Q: How does a nanobody grip a surface that mixes greasy side chains, acidic groups and exposed backbone? Burying the first is favorable, but the others need partners when they lose their water. The target is a MoaD/ThiS family protein from Alphaproteobacteria.

Target sequence: MPEQAVAPHPNPLPMLERGTGKGNGSPMAHVTLIGNLRQFTGGVTELDIEAANVRQLFVRLGEKHPALAPHLEKGLAVAIDGQIYQDALLQQIGSDSEVHILPQIAGG

Starting nanobody, our first reference: QVQLQESGGGLVQAGGSLRLSCVASGRLDINTLMVWFRQAPGKERKFVAAILRTSTTYAESVKGRFTISRDNAKNTVHLQMNSLKPEDTAVYYCHSVNSRRREEYWGKGTQVTVSS

Folding the sequences together gives this model.
Amino acid sequence: MPEQAVAPHPNPLPMLERGTGKGNGSPMAHVTLIGNLRQFTGGVTELDIEAANVRQLFVRLGEKHPALAPHLEKGLAVAIDGQIYQDALLQQIGSDSEVHILPQIAGG
Amino acid sequence: QVQLQESGGGLVQAGGSLRLSCVASGRLDINTLMVWFRQAPGKERKFVAAILRTSTTYAESVKGRFTISRDNAKNTVHLQMNSLKPEDTAVYYCHSVNSRRREEYWGKGTQVTVSS
Repeated sequence: MPEQAVAPHPNPLPMLERGTGKGNGSPMAHVTLIGNLRQFTGGVTELDIEAANVRQLFVRLGEKHPALAPHLEKGLAVAIDGQIYQDALLQQIGSDSEVHILPQIAGG
Repeated sequence: QVQLQESGGGLVQAGGSLRLSCVASGRLDINTLMVWFRQAPGKERKFVAAILRTSTTYAESVKGRFTISRDNAKNTVHLQMNSLKPEDTAVYYCHSVNSRRREEYWGKGTQVTVSS
């Protein structure tokens, strides 16, 4: 239990010491691409991506796999640590979060 | 190895209802994502609905008409399909994904045919 921020209430700071899971910029997400999304990555379905939130995750996934990028737009659902979020680009991603990217749900 | 088996498909008139079931042969842990997909002839397999724990999401084309649910005691996922339309005609597939175990499985599918 090293240095503590002086704040008397729990708050996250960029230099947080509290607990583990503070990364060196962004937490590592364990990402699984569901359904036909693998066709845009040449068959890769599982990736480890550093990202603090869904927006950053989508940007970095698209940089790694450019063919995937157009399919990471709104209307996509993301499961993070047992909860499914839709259109939640600012949803935070924790250290070692299990993330599922669901195919486009706008069509059917 | 887990095997998934769908049932409950059939022929139904437009406006009718069907209830699909997907039974897993092995235990599905709480972190297993369960998904329904469907595939019309000559078309790509398309997302229908997903459930993880109690959290659910649906394709826009089925919202308000379909309900996904999960019975953990029976290792079963259901898809209640109401107000069926001819456009819902497809083979429906159950899919499981467990990212922690790096496992995914597909069922063999069950045919749903909606006549007008």

A: Each mutation has to be weighed against that chemistry. The structures here are modeled, so every binding effect is a prediction rather than a measurement. Numbering runs sequentially along each chain, not by an antibody scheme, and mutations always refer to the binder.

Q: In CDR2, S55 lies against target Q83 and I84, hydrogen bonding to Q83 and the I84 backbone, while Y58 grazes target I105. How is predicted binding affected by S55Y/Y58K?

A: Very negatively. The model finds no reliable bound arrangement. Tyrosine may be unable to replace serine's short-range hydrogen bonds, but either mutation could be responsible.

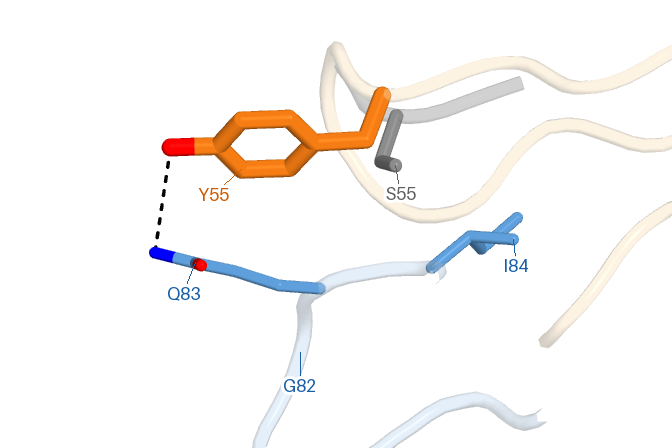
S55Y beside target G82, Q83 and I84, with the old side chain gray, the new one orange and target residues blue. Only one of the repeated predictions is pictured each time, with dashes for its possible hydrogen bonds; the text follows the consensus of the predictions, so the two can differ.

Q: In CDR3, H95 brushes target I34, and S99 hydrogen bonds to target T32 and H100. Is H95M/S99R predicted to be enhancing, neutral or detrimental?

A: About neutral, so the reference stays. M95 remains marginal. R99 forms salt bridges with target E46 and D48 and hydrogen bonds to nearby backbone, while binder R102 stops packing against E46. Gains and losses may cancel.

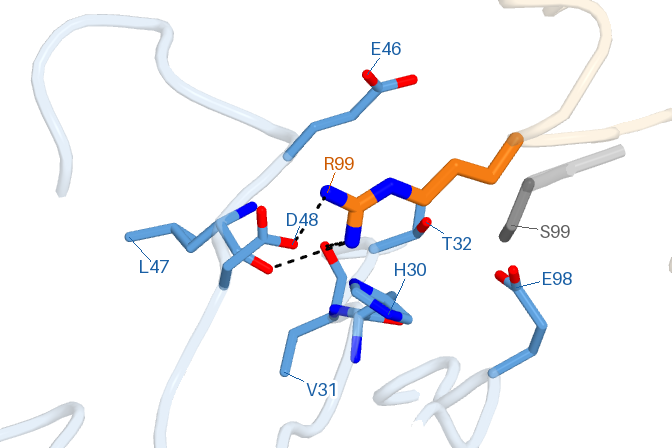
S99R with target H30, T32, E46 and D48.

Q: L33 in CDR1 rests on target I34 and H100, and S55 bonds to target Q83 and I84. Is L33T/S55Y expected to bind more strongly than the reference?

A: No, much more weakly, again without a trustworthy pose. S55Y is the common suspect, though threonine also offers less hydrophobic surface than leucine.

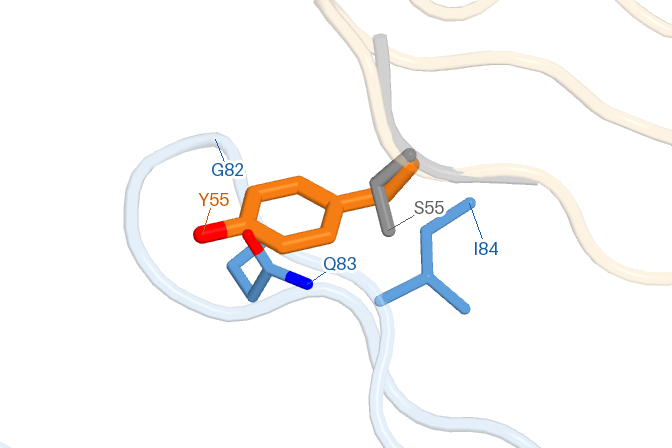
S55Y near target G82, Q83 and I84, with the variant laid onto the earlier design's pose.

Q: In CDR2, T57 touches target I84, and A59 skims target I105, G107 and G108. What does T57L/A59L do to predicted binding?

A: It improves it, and this design becomes the reference. L57 reaches target A77, I84, Q86, L102 and I105, while L59 settles against I105. Covering this largely hydrophobic patch probably outweighs losses elsewhere, including the hydrogen bond from binder R38 to the target G108 backbone.

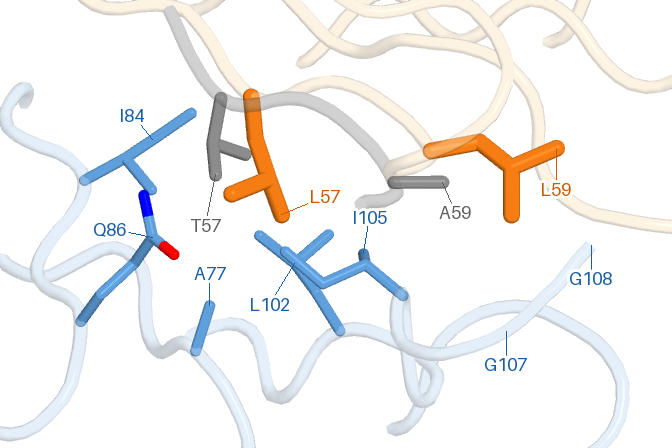
T57L/A59L with target A77, I84, Q86, L102 and I105.

Q: S55 still bonds to the target I84 backbone, and S99 now hydrogen bonds to target T32 and E98. How would you classify the predicted effect of S55A/S99R?

A: Enhancing, making this the new reference. A55 keeps only its packing against I84. R99 lies along target H30 and E46, pairs with E46 and D48, and hydrogen bonds to the V31 and L47 backbone. That charge match is the likelier source of the gain, although the mutations arrive together.

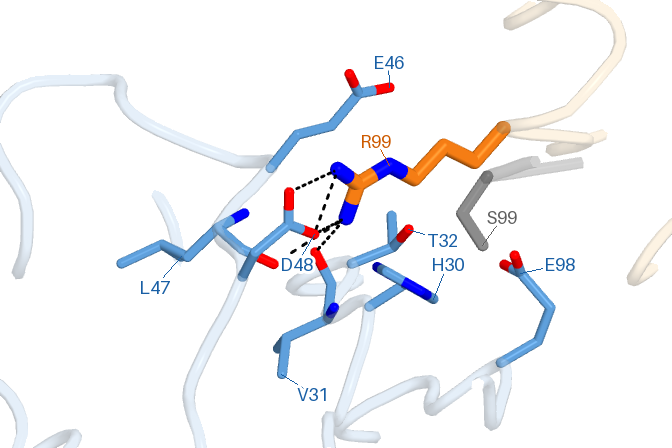
S99R with target H30, V31, E46, L47 and D48.

Q: With R99 paired to target E46 and D48, is the R99S design a stronger binder in the model?

A: No, far weaker. Serine makes only glancing contacts, and the salt bridges and backbone hydrogen bonds disappear. This single mutation shows that arginine matters here, presumably for both reach and charge.

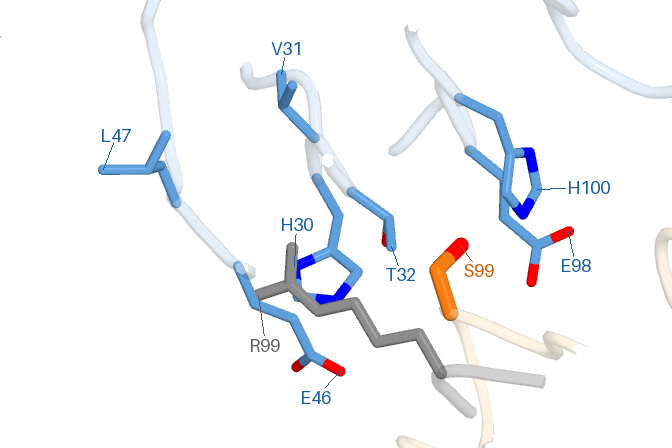
R99S with target H30, T32, E46, E98 and H100.

Q: L52 in CDR2 sits against target G82, and L57 covers the patch around target I84 and L102. How does computed binding respond to L52F/L57F?

A: It falls sharply, and no dependable complex emerges. Rigid rings may not fit where leucines do, but the positions cannot be judged separately here.

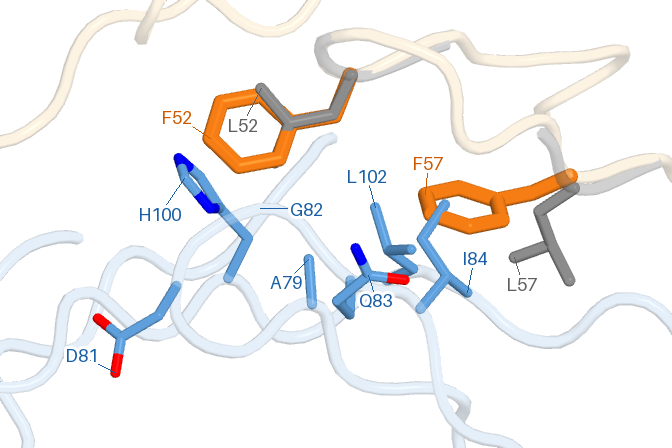
L52F/L57F near target G82, I84, H100 and L102, with the variant laid onto the earlier design's pose.

Q: L33 contacts target I34 and H100, and L52 contacts target G82. Is L33G/L52Y enhancing, neutral or detrimental in the prediction?

A: Strongly detrimental. Y52 spreads over target A79, G82, I84, H100 and L102, but G33 has no lasting contact, and L57 loses target Q86. Stripping away the side chain at 33 may cost more than the ring adds, or the ring itself may disturb the fit.

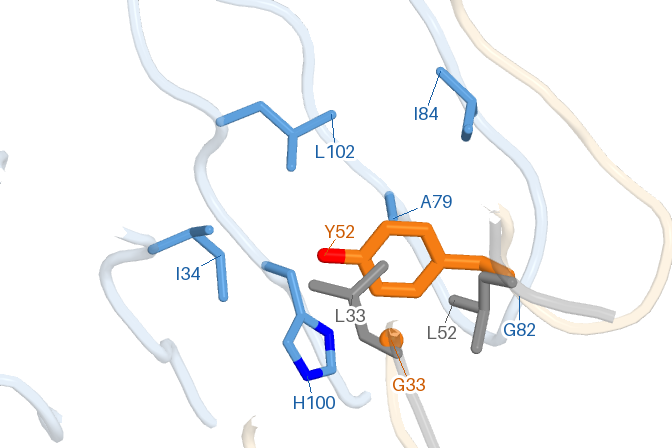
L33G/L52Y with target I34, A79, G82, I84, H100 and L102.

Q: Y58 only grazes target I105, while R100 in CDR3 forms salt bridges with target D96 and E98. Does Y58V/R100N give stronger predicted binding?

A: No, much weaker. V58 makes no consistent contact, and N100 just brushes E98. R99 also loses its salt bridge to target E46, and L57 loses target L102. The missing positive charge is a plausible cause, though Y58V may contribute.

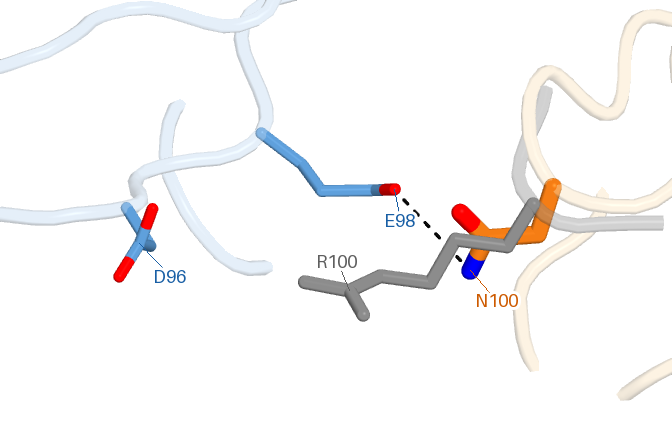
R100N with target D96 and E98.

Q: L57 spans target A77, I84, Q86, L102 and I105. How is modeled binding affected by L57V?

A: Very negatively. Valine holds on to I105 alone. It is still hydrophobic, but apparently too short to cover the patch.

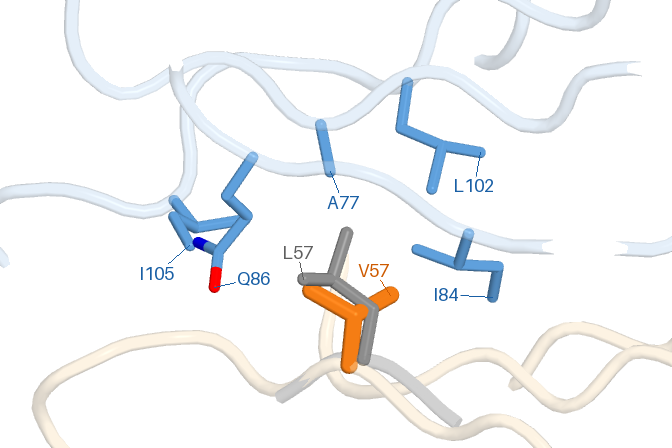
L57V with target A77, I84, Q86, L102 and I105.

Q: A55 packs against target I84. How do you classify the predicted effect of A55S?

A: Enhancing, and it becomes the reference. The hydroxyl restores hydrogen bonding to target Q83 and the I84 backbone with little added bulk. This suggests that the earlier S55A/S99R gain came from arginine, despite the alanine.

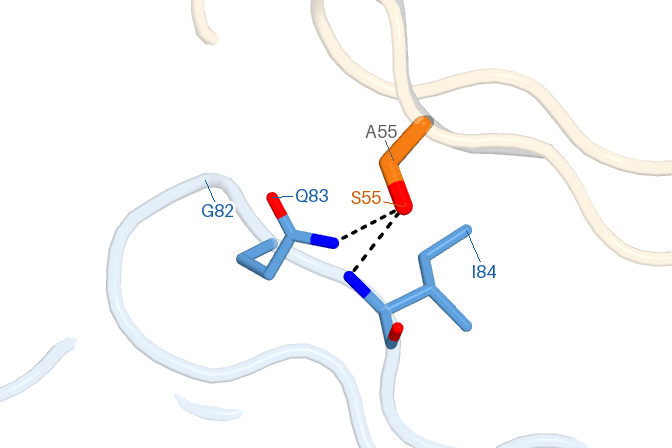
A55S with target G82, Q83 and I84.

Q: L57 covers the hydrophobic patch, and R99 pairs with target E46 and D48. Is L57I/R99S predicted to beat the reference?

A: No, it is far weaker. I57 keeps target I84, Q86 and I105 but misses A77 and L102. S99 makes only faint contacts, and R100 loses its salt bridge to target D96. Since R99S is costly alone, isoleucine's share is uncertain.

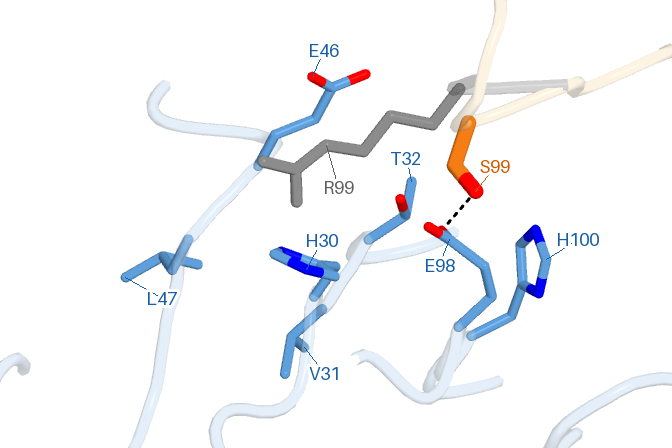
R99S with target H30, T32, E46, E98 and H100.

Q: S55 bonds to target Q83 and the I84 backbone, and R100 to target D96 and E98. What happens to predicted binding with S55N/R100Q?

A: It drops steeply. N55 keeps the Q83 hydrogen bond but not the backbone one, and Q100 scarcely reaches E98. Amides are polar, but they seem to reproduce neither serine's geometry nor arginine's charge. Either loss could dominate.

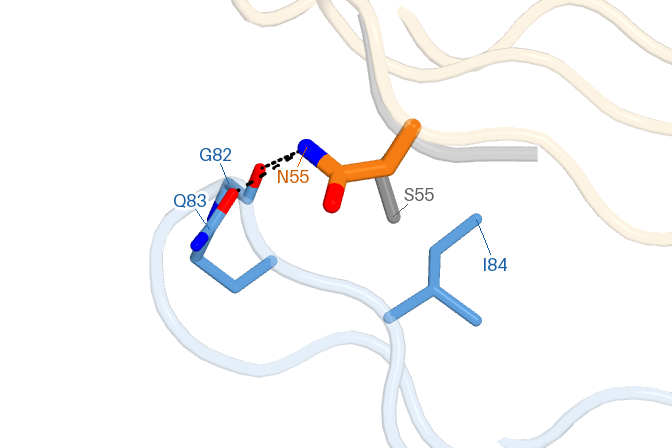
S55N with target G82, Q83 and I84.

Q: S55 has those same partners, target Q83 and I84. Is S55Y alone computed to be enhancing, neutral or detrimental?

A: Strongly detrimental. Tyrosine packs against Q83 and I84 without hydrogen bonding to them, and R100 loses its salt bridge to target D96. The hydroxyl probably sits too far out. This mutation could by itself account for the poor predictions for the earlier designs containing it.

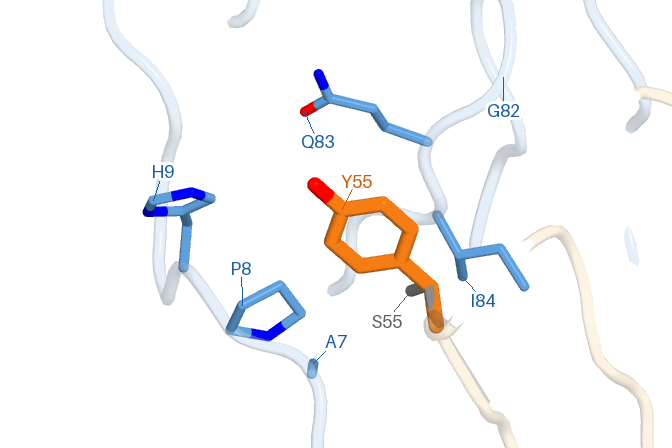
S55Y with target A7, P8, H9, Q83 and I84, with the old binder laid onto the new pose.

Q: L52 rests on target G82 and I84, and R99 pairs with target E46 and D48. Is L52W/R99S a stronger binder in the model?

A: No, weaker. W52 lies across target A79 through G82, plus I84, E98 and H100. S99 gives up the salt bridges but hydrogen bonds to target E98 and V99 through backbone groups. The drop is milder than in the other R99S designs, so tryptophan may compensate in part, though it is not seen alone.

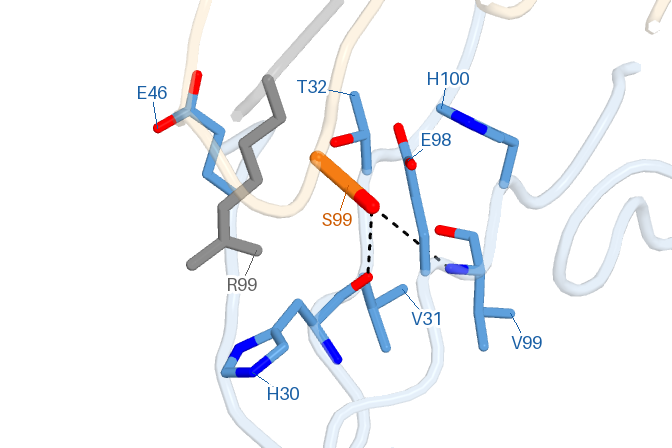
R99S with target H30, E46, E98, V99 and H100.

Q: L57 touches target A77, I84, Q86, L102 and I105. How is predicted binding affected by L57Y?

A: Negatively. Tyrosine touches the same residues, so the contacts do not explain the loss. A flat ring with a polar tip may simply fit less well.

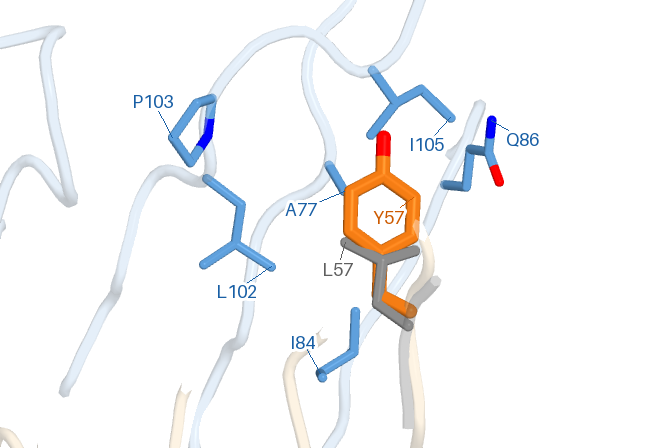
L57Y with target A77, I84, Q86, L102 and I105.

Q: Y58 brushes target I105, and R99 pairs with target E46 and D48. How would you classify Y58L/R99I for predicted affinity?

A: Detrimental. L58 stays peripheral, and I99 packs against target T32, E98, V99 and H100. Binder R102 picks up a salt bridge to E46, but that and the new packing apparently fall short of replacing R99's polar network.

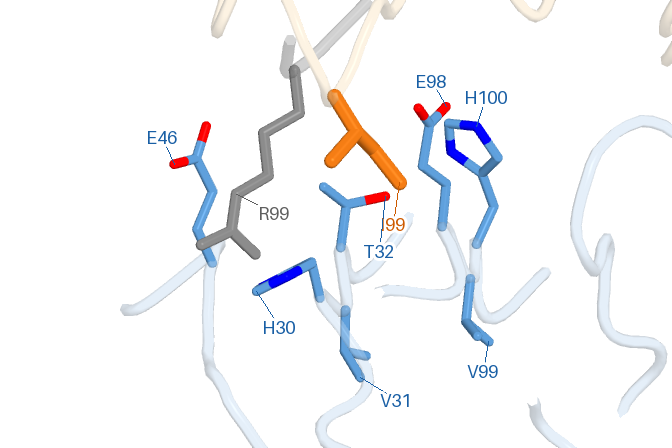
R99I with target T32, E46, E98, V99 and H100.

Q: Which design is best overall?

A: The one carrying T57L/A59L/S99R, with serine back at 55. It has a confidently modeled interface and is predicted to bind far better than the start.

Its sequence: QVQLQESGGGLVQAGGSLRLSCVASGRLDINTLMVWFRQAPGKERKFVAAILRTSTLYLESVKGRFTISRDNAKNTVHLQMNSLKPEDTAVYYCHSVNRRRREEYWGKGTQVTVSS

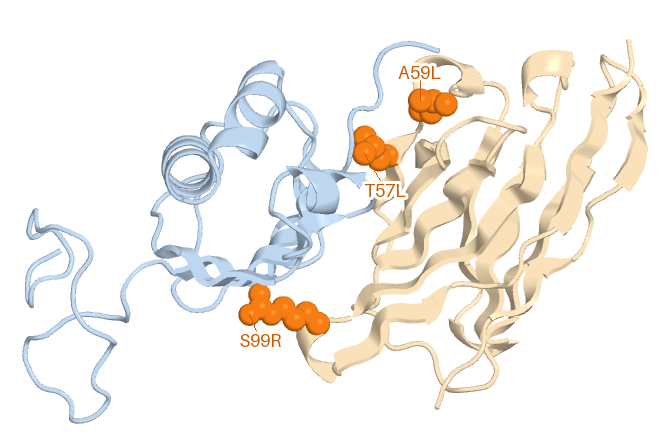
The whole final complex, with the target pale blue, the binder pale orange and side chains that differ from the start as orange spheres.

Q: What does this target want from a binder?

A: The predictions favor a hydrophobic contact of the right shape, together with well-placed polar groups. Leucine at binder position 57 covers target A77, I84, L102 and I105, where valine falls short and tyrosine also does worse. L59 adds packing on I105, though its separate worth is unknown. Position 55 favors serine, small enough to hydrogen bond to target Q83 and the I84 backbone.

In CDR3, the predictions favor arginine at 99, reaching target E46, D48 and the neighboring backbone. R100, facing target D96 and E98, also looks worth keeping, as do L33 and L52, although these change only alongside other mutations. Binder F47 and E60 hold the target's tail around I105 and are never varied.

Avoid shortening residue 57, putting a bulky ring at 55 or removing the positive charges in CDR3 that face the target's acids. Be wary of aromatics at 52 and 57, since touching as much of the target, or more, does not guarantee better predicted binding.